Our target is CdiI from Pseudomonas aeruginosa: MPERVGLSGWAWRSSSPVAVISRSLDEMVGICGDFELSEDGLDEFHFAVYRYVGKYFLLLRYFNYPGEGDVFMHDGEFDSEALFGFLSGIGLSESDVSWMLREGNG

Our starting binder is a nanobody, numbered sequentially along its chain: EVQLVESGGGLVQPGRSLTLSCAASGSISRRSIMGWYRQAPGKQRELVAAILYGGADYADSVKGRFTISRDNAKNSIYLQMNSLRPEDTALYYCARINLVNPDLNYWGQGTQVTVSS

Folding the sequences together gives this model.
């Protein structure tokens, strides 16, 4: 089960997007609970950080893109099996994912 | 634009306390993620504490000893450092944190904390 965690596990390393979720904020709150609210001087967003199988996942949802959310993992830690397990563990299925990074094969 | 000015560093004996302050200006709100990082000689900069709209979070090495707080009226954040240890010796930076890339943080110039007998 993915565990909701704070920023101390996340905030010190660069990260890259690994998936896009086709769900609104209200749908996501119903599925996996409340999000934190923040801004970075350019954009407002909602976010949540999870730990799962020794990896950290960031759900990031910008106000300007209300029908989707991004999933980030730290650079160099991508693992497609872990990503699938994370998404399933928070209550999503492949039909909820409009894009997903794949491990390199031709 | 964001400007961050740290103060409160100094030389102290192990077991003593210090309070660091950071005066912020520019595009900063109570919803900005703010925090303190530190960098010891020869080490990478590390997050010490972050303060969010809904609460605060801390590195394991400082939990129970350090407390971050925010005063929105003064546009300032603080780090109360209790039970200081020699391994807390570092240059401490105030930051406006970017969640996906720390290279995009805004940083102050830093304030030195030295914990030595």
């Amino acid at each position: 089960m993915p565990e909701r965690v704070g920023l101390s596990g996340w905030a010190w390393r660069s990260s890259s997007p690994v998936a896009v979720i086709s769900r609104s904020l209200d749908e996501m709150v119903g599925i996996c609970g409340d999000f934190e609210l923040s801004e970075d001087g350019l954009d407002e967003f909602h976010f949540a950080v999870y730990r799962y199988v020794g990896k950290y996942f960031l759900l990031l949802r910008y106000f300007n893109y209300p029908g989707e959310g991004d999933v980030f993992m730290h650079d160099g830690e991508f693992d497609s099996e872990a990503l699938f397990g994370f998404l399933s563990g928070i209550g999503l299925s492949e039909s909820d994912v409009s894009w997903m990074l794949r491990e390199g094969n031709g | 634009e964001v400007q961050l000015v740290e103060s409160g560093g100094g030389l102290v004996q192990p077991g003593r306390s210090l309070t660091l302050s950071c005066a912020a200006s520019g595009s900063i709100s109570r919803r900005s993620i703010m925090g303190w990082y530190r960098q010891a000689p020869g080490k990478q900069r590390e997050l010490v504490a972050a303060i969010l709209y809904g609460g605060a979070d801390y590195a394991d090495s400082v939990k129970g000893r350090f407390t971050i707080s925010r005063d929105n009226a003064k546009n300032s954040i603080y780090l109360q450092m209790n039970s200081l240890r020699p391994e807390d010796t570092a240059l401490y930076y105030c930051a406006r944190i970017n969640l996906v890339n720390p290279d995009l943080n805004y940083w102050g110039q830093g304030t030195q904390v030295t914990v030595s007998s």

The structures and binding effects that follow may be plausible, but all are computed predictions, and none has been measured.

We begin with Arg96Ser, in the binder's CDR3, which is predicted to compromise binding severely. The arginine lies against the target's Asp40 and hydrogen-bonds to its backbone. With serine, the binder can no longer be placed reliably. Presumably it takes a long side chain to reach this acidic loop, and a positive charge may help.

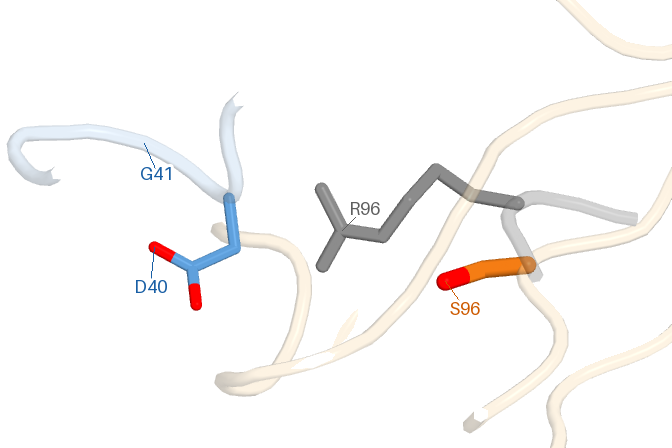
Arg96Ser near target Asp40 and Gly41, with the old side chain in gray, the new in orange and target residues in blue. The close-ups each come from a single predicted structure, whose polar contacts are dashed; only those that persist from model to model count as bonds in the text.

Back on the starting design, modeling suggests that Leu99Trp, also in CDR3, costs a great deal of affinity. The leucine nestles among the target's Leu7, Phe45, Phe47 and Leu58, while its backbone bonds to Trp10. Tryptophan yields no trustworthy complex. It is hydrophobic too, but probably too bulky for this pocket.

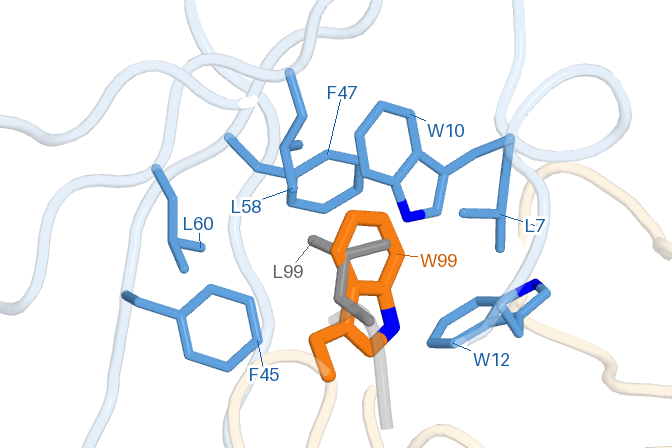
Leu99Trp among target Leu7, Trp10, Phe45, Phe47 and Leu58.

Next door, with Val100Trp, predicted affinity is compromised. The valine touches the target's Phe72 and holds Ser15 through backbone hydrogen bonding. Tryptophan keeps Phe72 and reaches target Leu60, but its backbone now pairs with Ser14. The larger ring seems to buy its extra contact by displacing the loop.

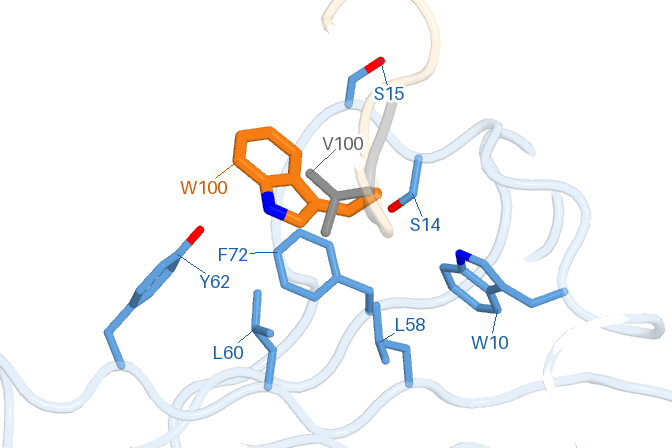
Val100Trp with target Ser14, Ser15, Leu60 and Phe72.

For Ser32Thr in CDR1, the computed outcome against the running best, still our starting design, is a loss. Serine bonds to the target's Glu39 through both side chain and backbone, and threonine keeps only the side-chain bond. Elsewhere, binder Tyr58 loses its bond to target Ser8, and binder Arg96 its packing against Asp40. The added methyl may nudge the whole binder.

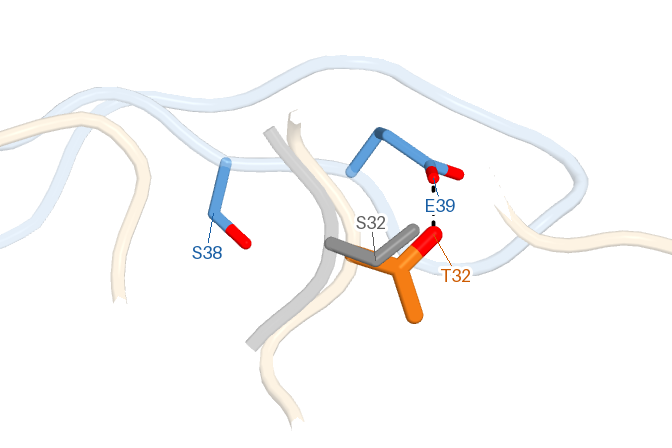
Ser32Thr beside target Ser38 and Glu39.

Now we pair Ser29His in CDR1 with Leu99Trp, and predicted binding falls sharply. Binder Ser29 normally hydrogen-bonds to the target's Glu39, but this design has no dependable structure to inspect. Since the tryptophan is very damaging alone, we learn little about the histidine.

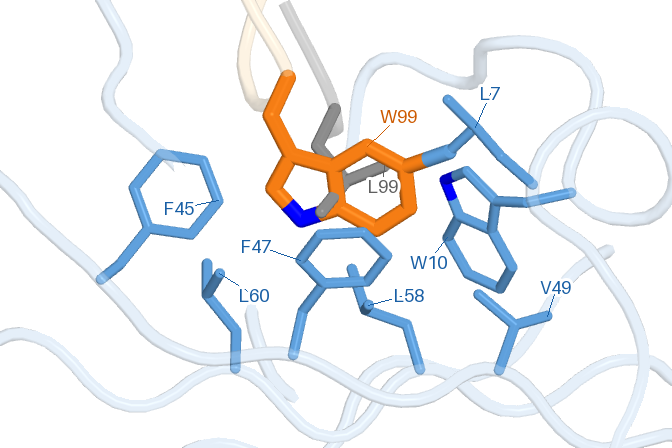
Leu99Trp in the paired design, with target Leu7, Phe45, Phe47 and Val49.

With Ser29Asp and Leu99Gly, modeling suggests that the binder loses much of its affinity, and it finds no clear binding position. Aspartate would bring a negative charge up to the target's Glu39, while glycine would leave the hydrophobic pocket empty. Either could be responsible.

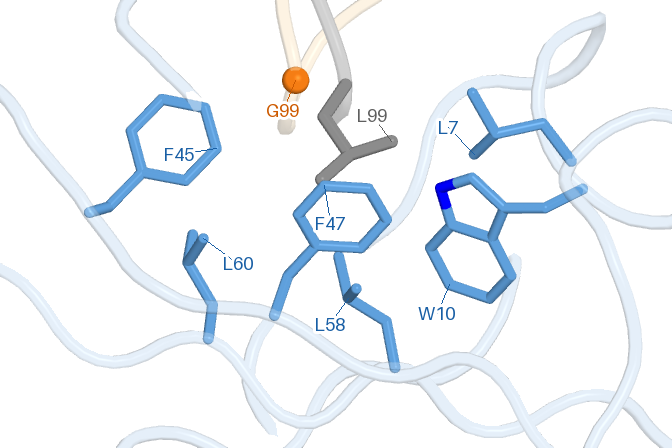
Leu99Gly laid onto the earlier design's pose, among target Leu7, Phe45, Phe47 and Leu58.

For Leu99Gln alone, expected affinity is badly compromised. Again the complex is too uncertain to read. Glutamine is roughly leucine's size, but its polar amide would be poorly satisfied between the target's Phe45 and Phe47. Taken together, the variants suggest that this pocket selects for both fit and hydrophobicity.

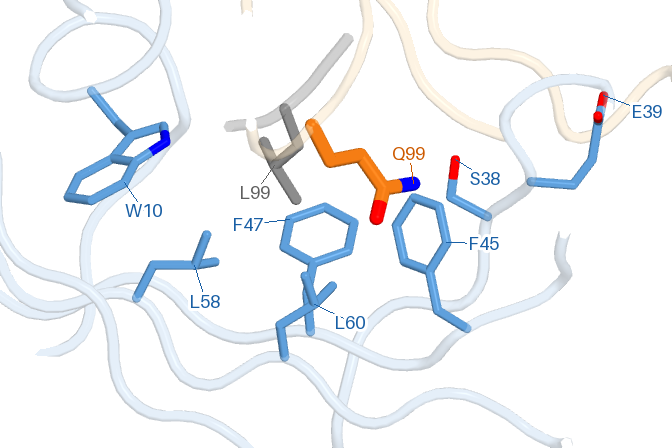
Leu99Gln laid onto the earlier design's pose, near target Trp10, Phe45, Phe47 and Leu58.

Returning to CDR1, the predicted outcome for Ser32His is a large loss. Serine bonds neatly to the target's Glu39, whereas histidine leaves the binder without a convincing placement. As threonine also fares worse, we can infer that there is little spare room here.

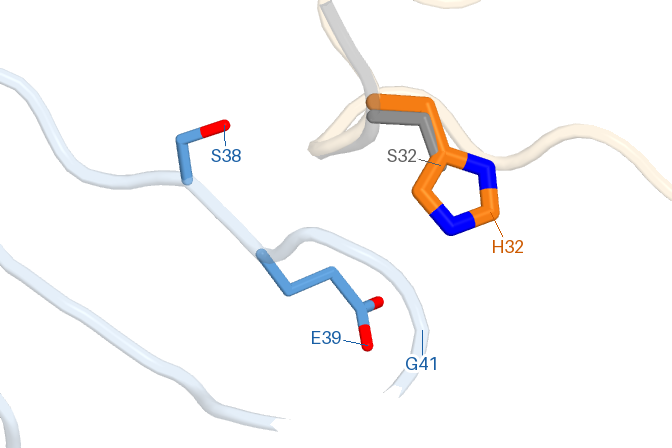
Ser32His next to target Ser38, Glu39 and Gly41.

In CDR2, Leu52Thr and Gly55Thr together are predicted to boost binding greatly. Leu52 rests against the target's Leu7 and Phe47, and Gly55 has no steady partner. Thr52 gives up Phe47 but keeps Leu7, and both threonines hydrogen-bond to the target's Glu36. Binder Asn101 also settles against target Ser14. Hydroxyls are good donors to a carboxylate, which plausibly explains the gain, though we cannot divide the credit. This design becomes the running best, and both mutations carry forward.

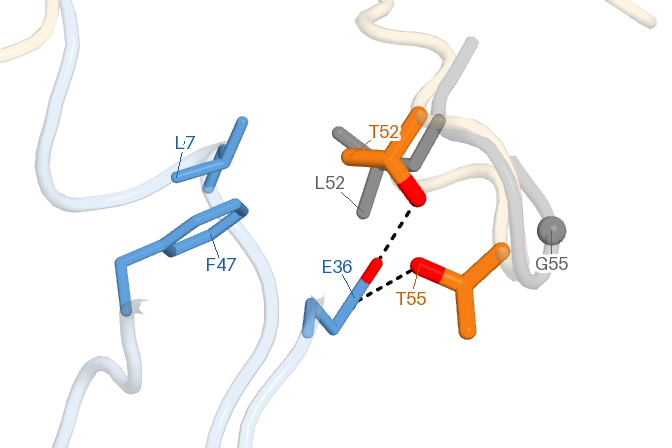
Leu52Thr and Gly55Thr with target Leu7, Glu36 and Phe47.

On that background, with Asp57Glu in CDR2 and Pro102Met in CDR3, modeling suggests a steep drop in affinity. Aspartate bonds to the backbone of the target's Leu7 and Ser8, and to the Ser8 side chain. Glutamate still lies along that loop but loses the backbone bonds. Proline sits against target Trp12 and Arg13, which methionine only grazes, and binder Tyr37 loses its bond to target Ala11. Keeping the charge may not be enough at position 57, although either mutation could do the harm.

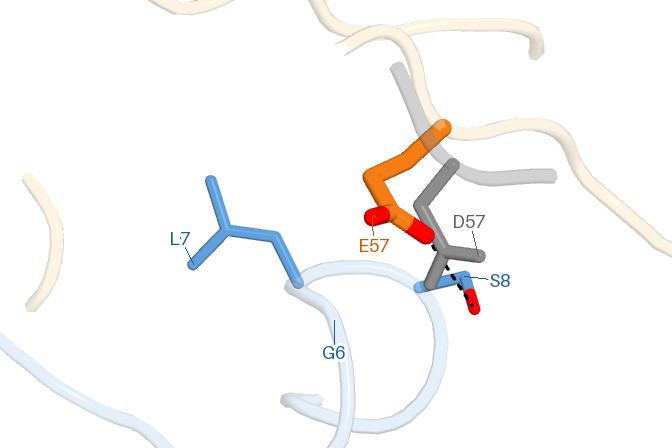
Asp57Glu against target Gly6, Leu7 and Ser8.

For Gly54Thr in CDR2, predicted affinity is improved. Glycine hardly reaches the target's Glu36, while threonine hydrogen-bonds to it, joining its neighbors around the carboxylate. Elsewhere, binder Arg31 gains a salt bridge to target Glu44, and binder Asp57 loses its packing against Ser8. The added hydroxyl is the likeliest explanation. We keep Thr54, alongside Thr52 and Thr55, in the new running best.

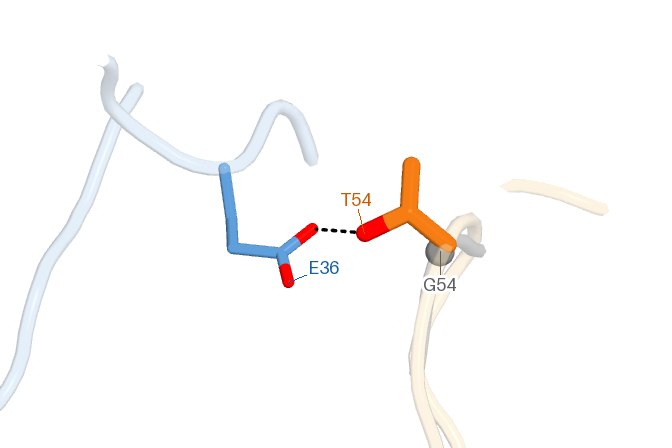
Gly54Thr beside target Glu36.

Against that design, the computed outcome for Asp57Met with Pro102Glu is a large loss, and no reliable complex emerges. Methionine cannot replace aspartate's hydrogen bonds to the target's Leu7 and Ser8, and glutamate puts a flexible, charged chain where proline's ring meets target Trp12 and Arg13. Both are plausible causes, and this design cannot separate them.

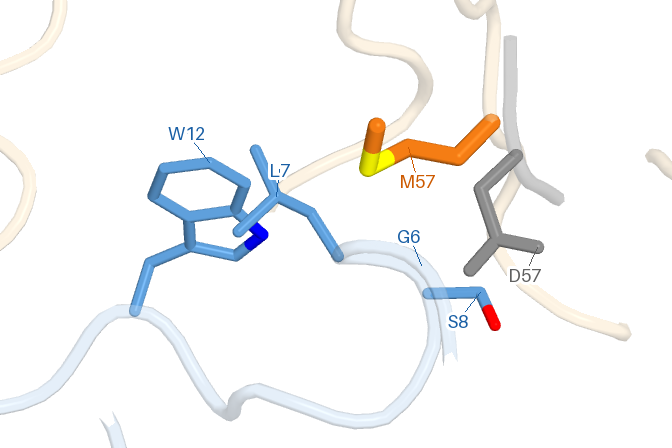
Asp57Met near target Gly6, Leu7, Ser8 and Trp12.

Arg31Gln in CDR1 with Asn101Met in CDR3 is predicted to compromise binding. Glutamine preserves arginine's contacts with the target's Leu37 and Ser38, but cannot form the salt bridge to Glu44. Methionine merely brushes target Ser14, where asparagine packs. Binder Pro102 picks up that contact, but Arg96 loses its bond to target Asp40. We cannot tell which change matters most.

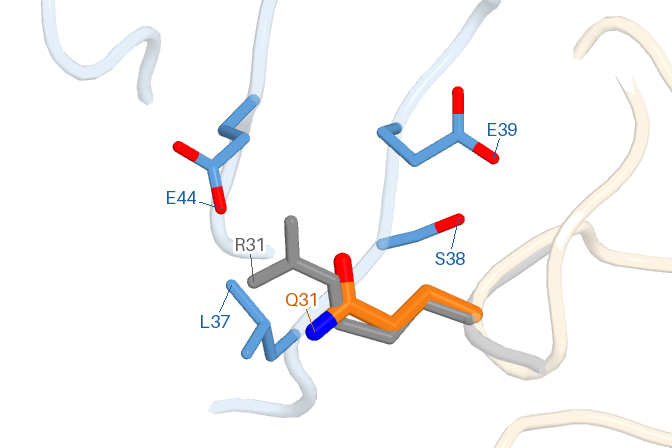
Arg31Gln with target Leu37, Ser38, Glu39 and Glu44.

With Tyr58Thr in CDR2, modeling suggests that the binder keeps about the same affinity. Tyrosine bonds to the target's Ser8 through its backbone, while threonine makes only a glancing contact there. Apparently neither the ring nor that bond is essential. The running best keeps its tyrosine.

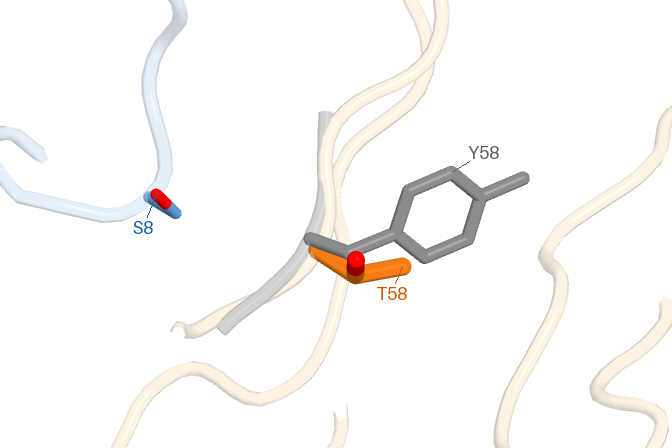
Tyr58Thr beside target Ser8.

For Ser29His together with Ala50Ile in CDR2, expected affinity is severely compromised. Histidine leans on the target's Glu39 without making serine's hydrogen bond. Isoleucine touches target Leu7 just as alanine does, but binder Leu47 loses contact with target Ala11, while binder Asp57 regains its packing against Ser8. The cause could be the missing bond, crowding at position 50, or both.

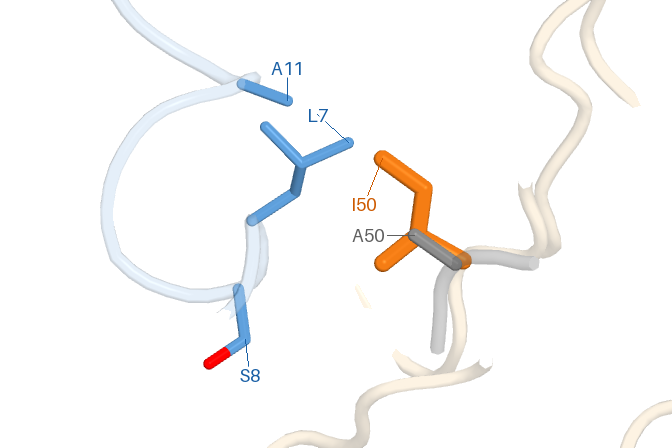
Ala50Ile with target Leu7, Ser8 and Ala11.

In CDR3, the computed outcome for Ile97Phe is a large loss. Isoleucine scarcely meets the target's Ala11, whereas phenylalanine lies against target Trp12, and binder Asp57 again packs against Ser8. These added contacts do not explain the result, and they remind us that touching more of the target need not improve a design.

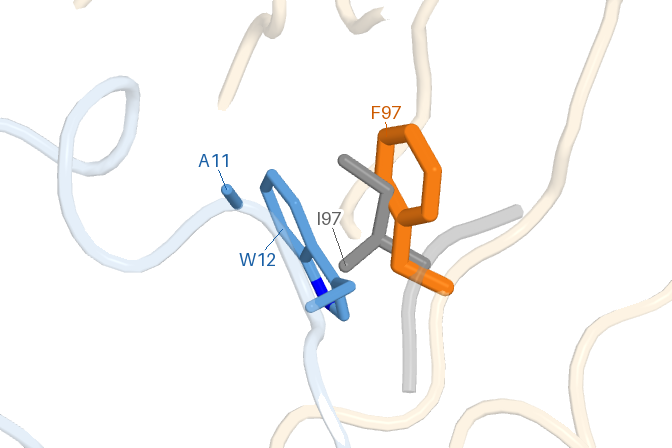
Ile97Phe near target Ala11 and Trp12.

Arg31Leu with Thr54Ser is predicted to be neutral. Leucine gives up the salt bridge to the target's Glu44, but keeps the contacts with Leu37 and Ser38 and adds one with Glu39. Serine hydrogen-bonds to target Glu36 as threonine does, which fits the idea that the hydroxyl is what counts at position 54. Neither mutation carries forward.

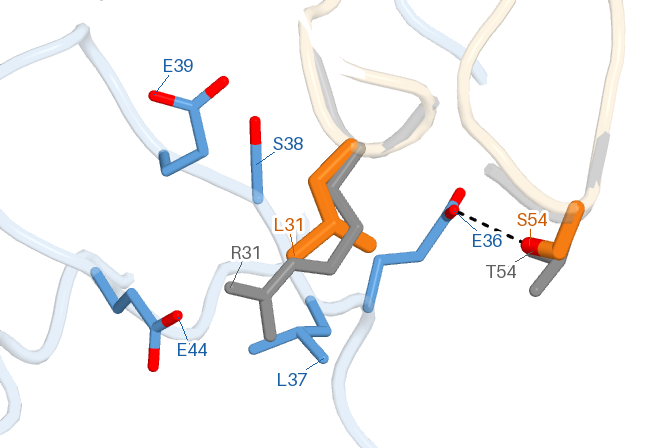
Arg31Leu and Thr54Ser with target Glu36, Leu37, Ser38, Glu39 and Glu44.

With Asp57Leu alone, modeling suggests a steep fall in affinity. Leucine rests against the target's Leu7 and Trp12, but all of aspartate's hydrogen bonds are gone. In the binder's framework, Tyr37 loses its bond to target Ala11, and Leu47 its contacts with target Ser8 and Ala11. Contacts gained in the CDRs do not compensate. Here position 57 is isolated, and every variant there fits the inference that this target loop needs a short, well-placed hydrogen-bond acceptor.

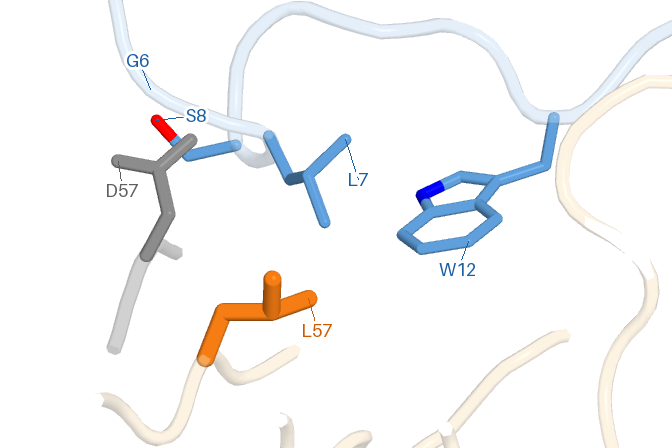
Asp57Leu with target Gly6, Leu7, Ser8 and Trp12.

For Arg31Leu on its own, predicted affinity is essentially unaltered. Leucine again lies along the target's Leu37, Ser38 and Glu39 and keeps the backbone bond to Ser38. So the salt bridge to target Glu44 seems dispensable, or else the added packing makes up for it. The running best retains its arginine.

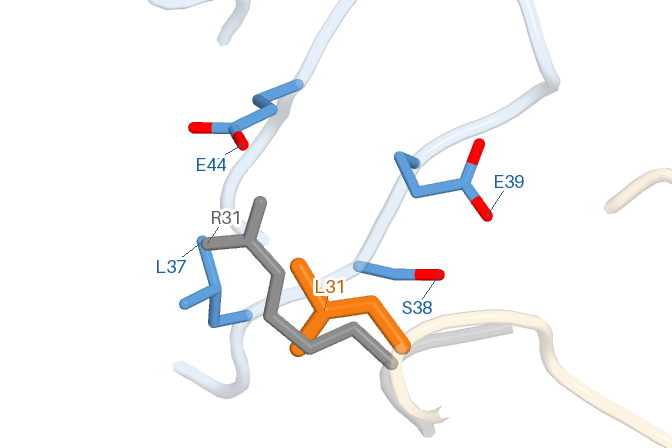
Arg31Leu along target Leu37, Ser38, Glu39 and Glu44.

Our best design overall carries Leu52Thr, Gly54Thr and Gly55Thr. It is predicted to bind far better than the start, and its interface is modeled with confidence.

Its sequence is: EVQLVESGGGLVQPGRSLTLSCAASGSISRRSIMGWYRQAPGKQRELVAAITYTTADYADSVKGRFTISRDNAKNSIYLQMNSLRPEDTALYYCARINLVNPDLNYWGQGTQVTVSS

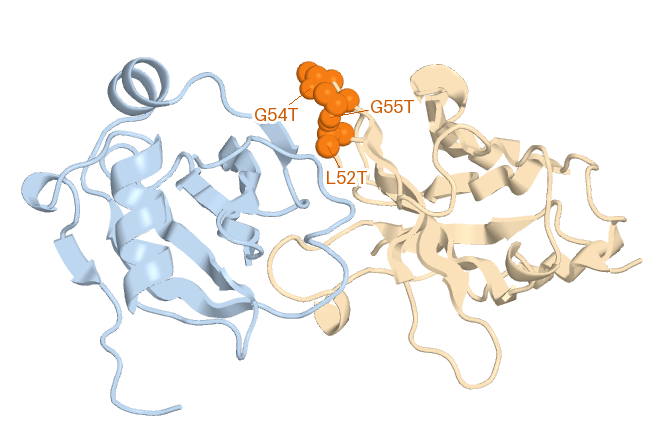
The whole final complex, with the target in pale blue, the binder in pale orange, and Thr52, Thr54 and Thr55 as orange spheres.

So what does CdiI want from a binder? The predictions favor small hydroxyl side chains at binder positions 52, 54 and 55, gathered around the target's Glu36. Threonine serves at all three, and serine appears to do as well at 54. They favor leucine at 99, in the pocket formed by target Leu7, Phe45, Phe47 and Leu58, with a compact valine beside it at 100. They also favor keeping the binder's polar anchors: Asp57 against the backbone of target Leu7 and Ser8, Arg96 reaching target Asp40, and Ser32 bonded to target Glu39.

There is some freedom at binder position 31, which accepts leucine, and at 58, which accepts threonine. Positions 29, 50, 101 and 102 change only in losing pairs, so their own needs remain open. What the predictions tell us to avoid is extra bulk at 32, 97, 99 or 100, a polar side chain in the hydrophobic pocket, a short replacement for Arg96, and trading the hydrogen bonds of Asp57 for hydrophobic contact.